The surface that the binder covered on its target, a DUF4326 domain-containing protein from an uncultured Flavobacterium species, was mostly loops, with a few helical and strand residues. It mixed aromatic rings with charged and polar side chains. All structures and binding outcomes here were computed from models, not measured.

Target sequence: MAENFQQELDIIKENKSLYGHLVKNKYRDGNDGIYIGRGSKWGNQWTHLAHTTAPYVVNSREEAVVMHRRNLIKMIRNNEIKLSDLAELADKTLICFCSPDFCHGHTLSAAAHWAKLELQKQGR

Starting binder sequence: NRMREKLEEVLKILKKAKETFPKNPEKFKEAVNKQAKIILEAEKDIKNEKLRNELLITKDNVLEVVDSIAKFPDSAVRKAIDELISVVKKILSA

A model of the two together, with the target as the first chain:
Amino acid sequence: MAENFQQELDIIKENKSLYGHLVKNKYRDGNDGIYIGRGSKWGNQWTHLAHTTAPYVVNSREEAVVMHRRNLIKMIRNNEIKLSDLAELADKTLICFCSPDFCHGHTLSAAAHWAKLELQKQGR
Amino acid sequence: NRMREKLEEVLKILKKAKETFPKNPEKFKEAVNKQAKIILEAEKDIKNEKLRNELLITKDNVLEVVDSIAKFPDSAVRKAIDELISVVKKILSA
Repeated sequence: MAENFQQELDIIKENKSLYGHLVKNKYRDGNDGIYIGRGSKWGNQWTHLAHTTAPYVVNSREEAVVMHRRNLIKMIRNNEIKLSDLAELADKTLICFCSPDFCHGHTLSAAAHWAKLELQKQGR
Repeated sequence: NRMREKLEEVLKILKKAKETFPKNPEKFKEAVNKQAKIILEAEKDIKNEKLRNELLITKDNVLEVVDSIAKFPDSAVRKAIDELISVVKKILSA
């Protein structure tokens, strides 16, 4: 059966623990890294905030990051994203605006690490 | 013109917001939301697509920082506001 919302959120929080050192905030930590915010291919399309340019509005930050994760998994399963592009984020500093809170950057870093290992298994 | 008048109002709001931060966080958040709404009303009339996109992205980033304002050092919040002011000024001087 599919994971429930709380299980999905707990996974994102665990990824923050594992990969949080890679996810930096532009205004707090500088911008020396790969930009993953809105306007980039890695931006989160889901927001709980009013007056943004995001196409999808939800009721909480938790919902926004869970929806992003669900969509990323769907894109991977449907080959809508190159694993090599995702793997390029592995172990790289990622620049966003929601750190130190958990965010889509923690999901991206975890998925990038997974993609790197998956490509190694395939000899790629 | 109307776009210029709206962006000049945005500048006034942002500069005043810097004066109230961090002493009055509710007033600061209110001001940030007000200017974001005005930017959305004005952006359609900004002909330079690159500057329009920079404005919209920077505005969104400010909204993100302000939403979690208690988790940022004051200097990070001020940097975010200053970057948005800089972008608005670039558009007004174009």

The binder met this surface mainly through its third helix, helped by the second and fourth helices and a connecting loop. Each round tested replacements on the incumbent, the best design so far.

Round 1 combined Asn33Asp/Asp67Asn/Glu83Asp. Asn33, in helix 2, had grazed target His51. Asp67, in helix 3, had hydrogen-bonded to target His48, rested on Leu49 and formed a salt bridge with Arg61. Glu83, in helix 4, had paired with target Lys26 and hydrogen-bonded to Tyr27. The variant ranked worse and was dropped. Asp33 settled against His51, but neutral Asn67 kept only Leu49, the shorter Asp83 lost Lys26, and binder Ser68 lost a hydrogen bond to target Arg61. The missing charge pairs probably mattered, though no single replacement could be blamed.

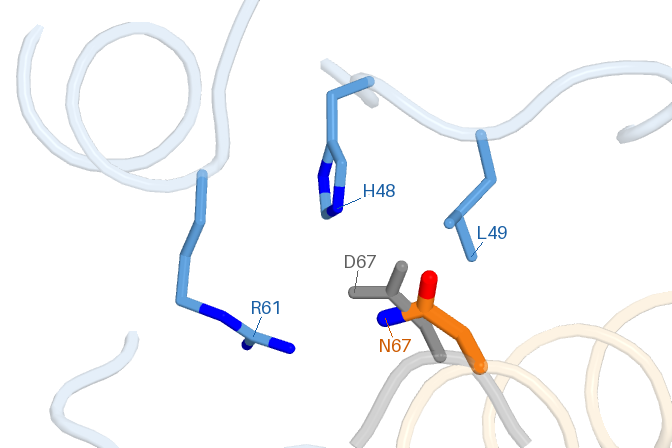
Asp67Asn is shown beside target His48, Leu49 and Arg61, with the old side chain gray, the new one orange and the target's residues blue. The close-ups each come from a single predicted structure, whose polar contacts are dashed; the description keeps to bonds found in a majority of the models.

Round 2 changed helix 3 with Asn61Glu/Leu63Met/Glu64Arg. Binder Asn61 had lain against target Tyr27 and Phe97, Leu63 against His51 and Thr52, and Glu64 against Leu49 while pairing with Arg38. Predicted binding was far worse, so the incumbent stayed. The model could not place this variant reliably, leaving no contacts to interpret. Repulsion between the new arginine and target Arg38 was one possible cause.

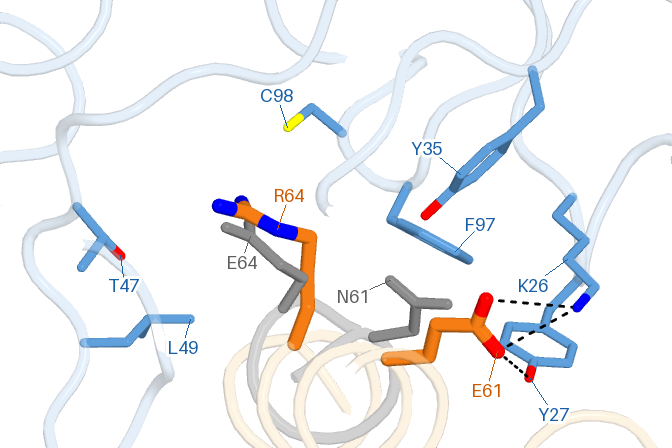
Glu64Arg and Asn61Glu are shown with target residues including Tyr27, Tyr35, Leu49 and Phe97.

Round 3 tested Glu83Lys alone, at the glutamate that bridged to target Lys26 and hydrogen-bonded to Tyr27. It ranked worse and was discarded. The lysine merely brushed Tyr27. Like the aspartate before it, it could not pair with Lys26, suggesting that this position needed both negative charge and reach.

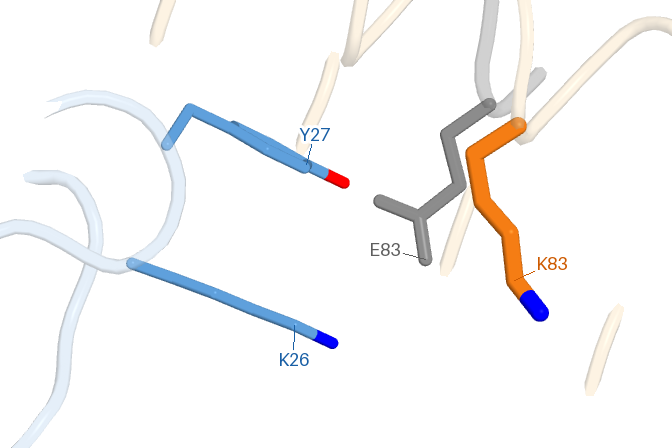
Glu83Lys is shown near target Lys26 and Tyr27.

In round 4, Phe72Leu altered the loop after helix 3, where the ring had rested on target Asn25, Arg28 and Pro100. This design was predicted to bind far better and became the incumbent. Leucine kept Arg28 and Pro100. Elsewhere, binder Asp60 gained a salt bridge with target Arg38, while Ser68 lost its bond to target Arg61. A smaller, more flexible side chain may have let the binder seat itself more favorably.

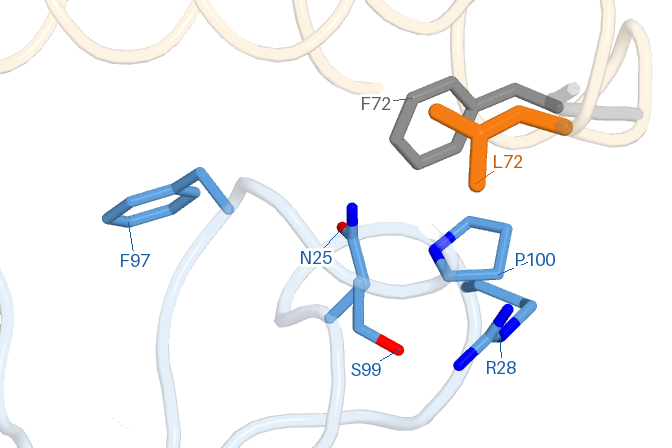
Phe72Leu is shown among target Asn25, Arg28, Phe97, Ser99 and Pro100.

Round 5 made Lys37Arg in helix 2, where the lysine leaned on target His51. The ranking was essentially unchanged, and lysine was retained. Arginine made the same contact, so either long, basic side chain apparently served.

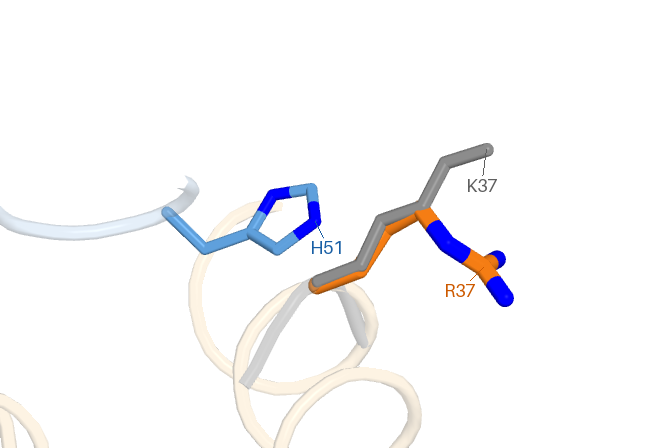
Lys37Arg is shown next to target His51.

Round 6 brought Asp60Ser/Glu64Asp/Ala76Gly. Asp60, in helix 3, had paired with target Arg38, touched Thr52 and hydrogen-bonded to both the backbone and side chain of Thr53. Glu64 had engaged target Arg38, Leu49 and Phe97, and Ala76, in helix 4, had sat against Tyr27 and Arg28. The combination ranked far worse and was set aside. Ser60 lost the salt bridge and the bond to the threonine side chain, Asp64 lost Leu49, and Gly76 only skimmed Tyr27. Binder Ser68 and Leu72 also let go of target Asp101 and Pro100, respectively. Shortening these side chains probably thinned the interface at several points.

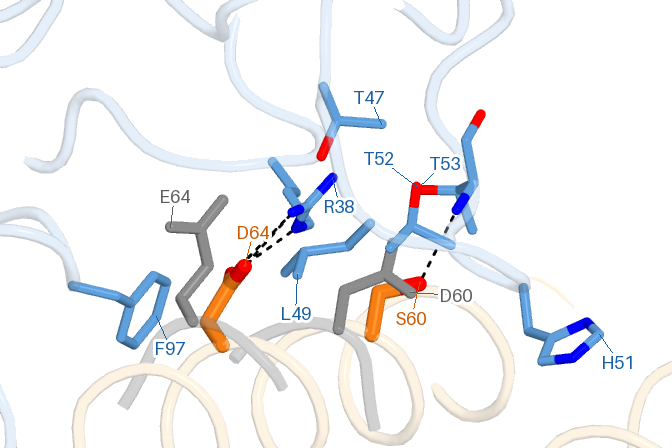
Asp60Ser and Glu64Asp are shown with target residues including Arg38, Leu49, Thr52, Thr53 and Phe97.

Round 7 tried Asp60Trp by itself, replacing the carboxylate that linked target Arg38 and Thr53. The variant was predicted to bind far worse and was not kept. Tryptophan lay against target Arg38, Thr47, Thr52 and Ala54 without the former polar bonds, and binder Leu63 came away from target His51 and Thr52. Bulk seemed a poor substitute for a small, charged hydrogen-bond acceptor.

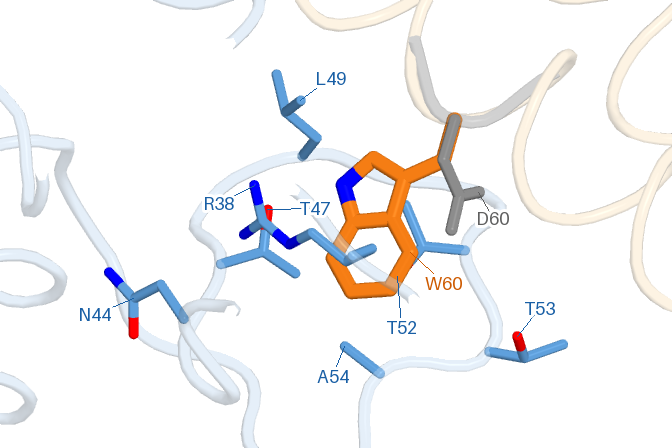
Asp60Trp is shown with target residues including Arg38, Thr47, Thr52, Thr53 and Ala54.

Round 8 introduced Val65Phe in helix 3, where valine had touched target Tyr27. It ranked better and took over as incumbent. The ring reached target Asn25 as well as Tyr27. Binder Ile57 now met target Arg38 and Gly39, and binder Asn61 hydrogen-bonded to Tyr35. Broader nonpolar packing and these additions apparently outweighed binder Glu64 losing target Arg38 and Leu49, and Lys71 losing its packing against Asp101.

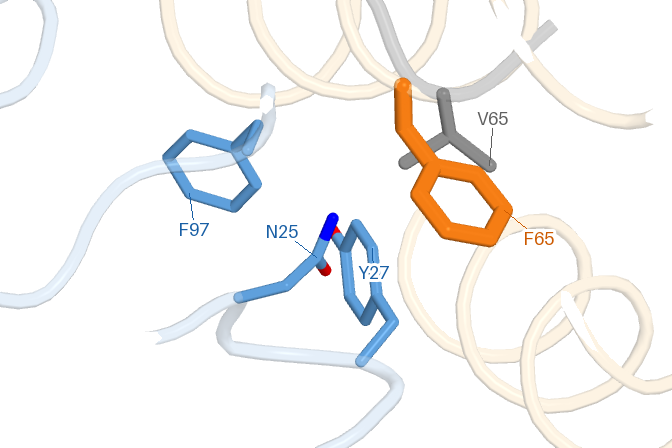
Val65Phe is shown beside target Asn25, Tyr27 and Phe97.

Round 9 examined Ser68Asn, at a helix 3 serine hydrogen-bonded to target Asp101. Predicted binding worsened, and serine stayed. Asparagine made the same bond, so the contacts did not explain the decline, although its extra size may have fitted poorly.

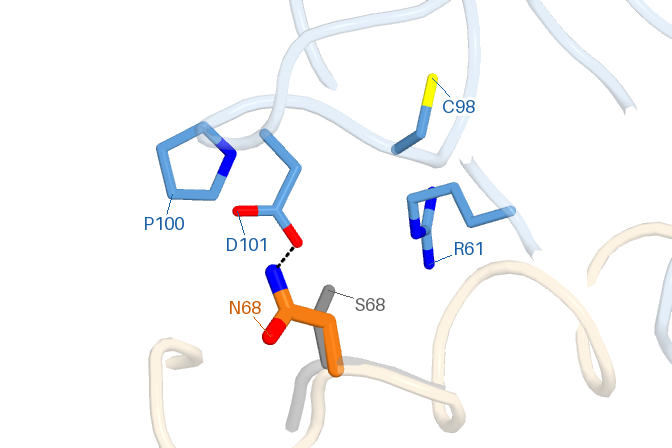
Ser68Asn is shown near target Arg61, Cys98, Pro100 and Asp101.

Round 10 combined Asn1Ser/Ala17Val/Ser68Asn. Neither the terminal Asn1 nor Ala17, in helix 1, had steady target contact, whereas Ser68 bonded to target Asp101. This variant ranked worse and was abandoned. Ser1 and Val17 stayed off the interface, Asn68 only grazed target Phe97, Cys98 and Asp101, and binder Ile57 lost target Arg38. Since Ser68Asn had been unfavorable alone, it probably contributed.

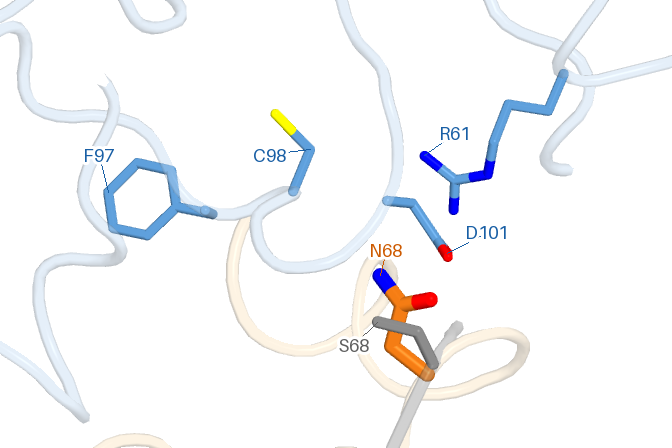
Ser68Asn is shown with target Arg61, Phe97, Cys98 and Asp101.

Round 11 made Asp74Ala, at a helix 4 position with no lasting target contact. It ranked about level with the incumbent and was not adopted. Alanine likewise stayed clear of the target, suggesting that this charge mattered little.

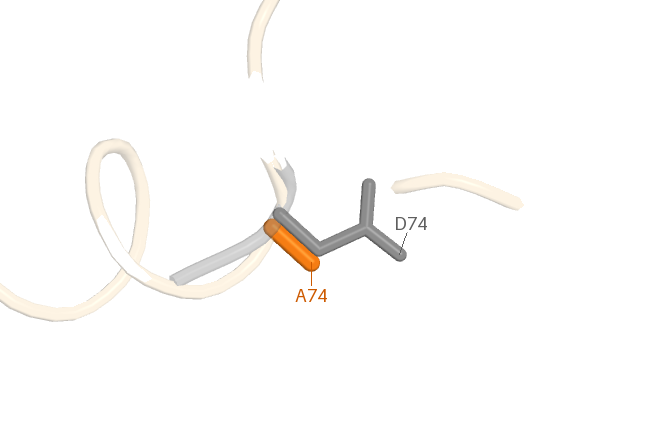
Asp74Ala is shown with no target residue close enough to draw.

Round 12 isolated Ala17Val, at the helix 1 alanine away from the interface. The design was predicted to bind worse, so alanine remained. Valine made no steady target contact either, yet binder Ile57 again lost target Arg38. Direct contacts offered no explanation, but the branched side chain may have nudged the binder's helices.

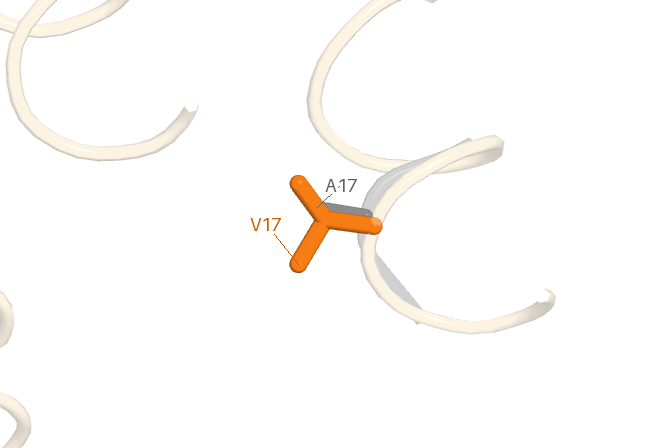
Ala17Val is shown without target residues, since none lay near enough.

Round 13 applied Lys37Pro/Glu64Lys/Phe65Tyr. Lys37 had rested on target His51, Glu64 on Phe97, and Phe65 on Asn25 and Tyr27. The result ranked far worse and was discarded. Pro37 still touched His51, though proline tends to disrupt helices. Lys64 brought positive charge near target Arg38, and Tyr65 hydrogen-bonded to Asn25 and the Tyr27 backbone. Binder Ile57, Asn61 and Leu63 lost target Gly39, Tyr35 and His51, respectively. Any of the replacements could have contributed.

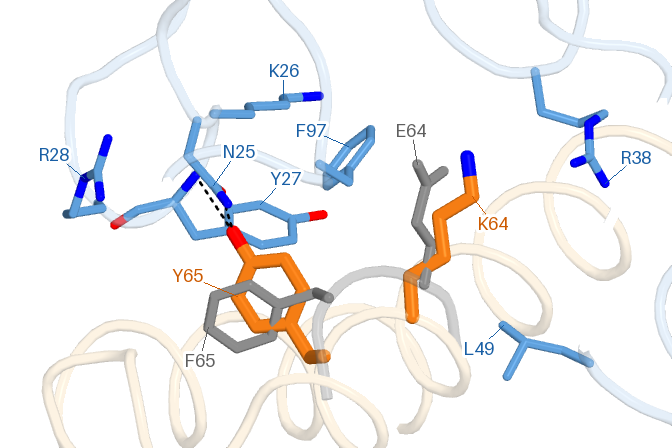
Phe65Tyr and Glu64Lys are shown with target residues including Asn25, Tyr27, Arg38, Leu49 and Phe97.

Round 14 tested Phe65Tyr alone, adding a hydroxyl to the ring that lay against target Asn25 and Tyr27. It was predicted to bind far worse, and phenylalanine was kept. Tyrosine again bonded to Asn25 and the Tyr27 backbone, and binder Lys71 and Lys79 gained packing against target Asp101 and Tyr27. However, binder Ile57 lost target Arg38, and Asn61 lost Tyr35. Accommodating the hydroxyl probably shifted helix 3, showing how new hydrogen bonds could carry a cost elsewhere.

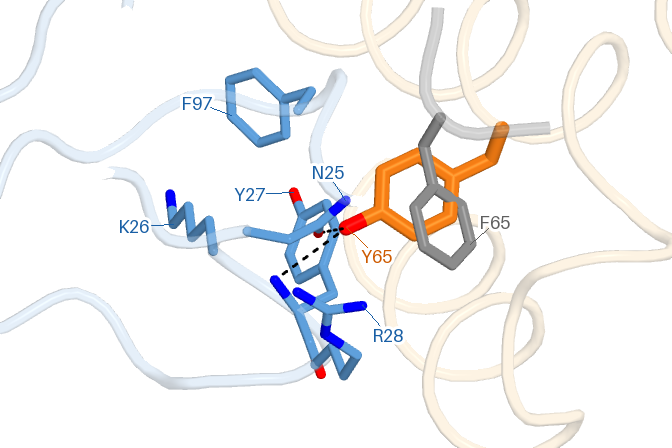
Phe65Tyr is shown among target Asn25, Lys26, Tyr27, Arg28 and Phe97.

Round 15 joined Lys6Leu/Thr20Asp/Leu72Gln. Lys6 and Thr20, in helix 1, had no steady target contact, and Leu72 by now only brushed target Asn25, Arg28, Ser99 and Pro100. The design ranked better, and all three replacements entered the incumbent. Leu6 and Asp20 remained off the interface, while Gln72 hydrogen-bonded to Arg28 and the Ser99 backbone. Binder Lys71 regained packing against target Asp101 as Ser68 lost its bond there. A flexible amide plausibly suited this polar edge, but its effect was not isolated.

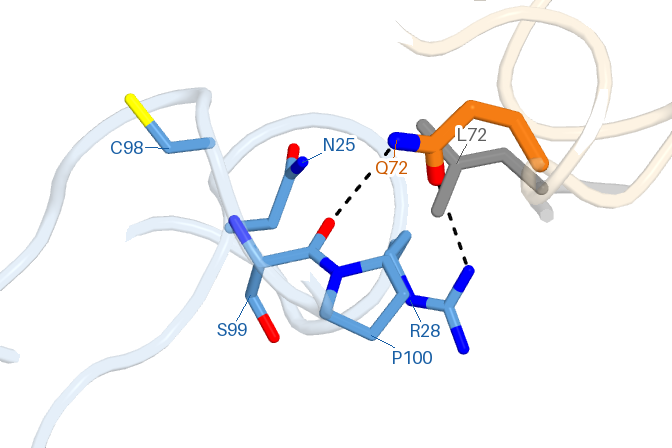
Leu72Gln is shown near target Asn25, Arg28, Cys98, Ser99 and Pro100.

Round 16 tried Thr58Tyr in helix 3, where threonine had grazed target Tyr27. It ranked far worse, leaving the incumbent in place. Tyrosine only skimmed target Lys26. Binder Glu64 recovered target Arg38 and Leu49 but lost Phe97, and Val62 lost Tyr27. The bulky ring may have tilted the helix away from the target's aromatic residues.

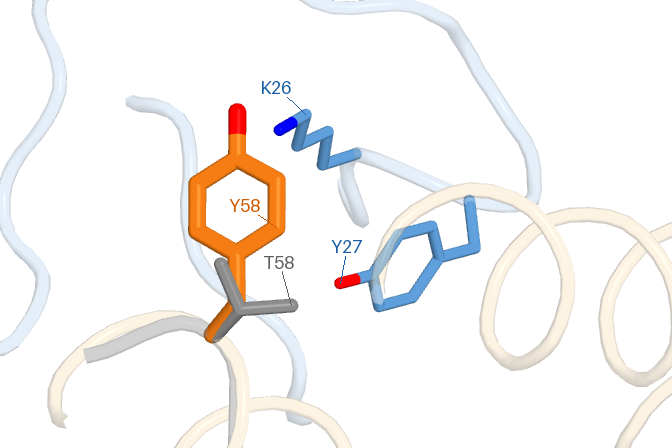
Thr58Tyr is shown beside target Lys26 and Tyr27.

The best design overall came from round 15 and differed from the start by Lys6Leu/Thr20Asp/Val65Phe/Phe72Gln. It was predicted to bind far better than the starting binder, with a confidently modelled interface.

Final binder sequence: NRMRELLEEVLKILKKAKEDFPKNPEKFKEAVNKQAKIILEAEKDIKNEKLRNELLITKDNVLEFVDSIAKQPDSAVRKAIDELISVVKKILSA

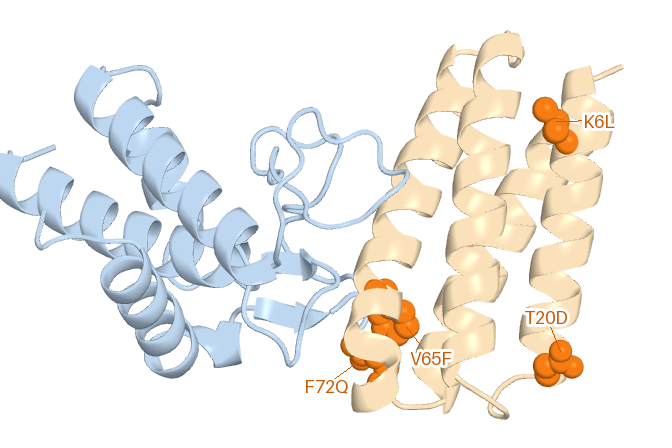
The whole final complex is shown with the target pale blue, the binder pale orange and the side chains that differ from the start as orange spheres.

The predictions favored acidic binder residues facing the target's basic ones: Asp60 at Arg38 and Thr53, Glu83 at Lys26 and Tyr27, and, on less direct evidence, Asp67 at Arg61 and His48. Around target Tyr27, they favored nonpolar packing from binder Phe65, alongside Val62, Ala76 and Ala80. Binder position 72 did better with leucine than phenylalanine, and the best design placed glutamine there, against target Arg28 and Ser99. Binder Lys37, Leu40 and Leu63 covered target His51, Asn61 bonded to Tyr35, and Lys71 paired with Asp101.

The predictions disfavored extra bulk at binder positions 17, 58, 60 and 68, a hydroxyl on the ring at 65, and lysine at 83. Positive charge at 64 was also suspect, although it was tested only in combinations. Overall, they favored side chains that matched the local charge and space while leaving helix 3 seated along its length.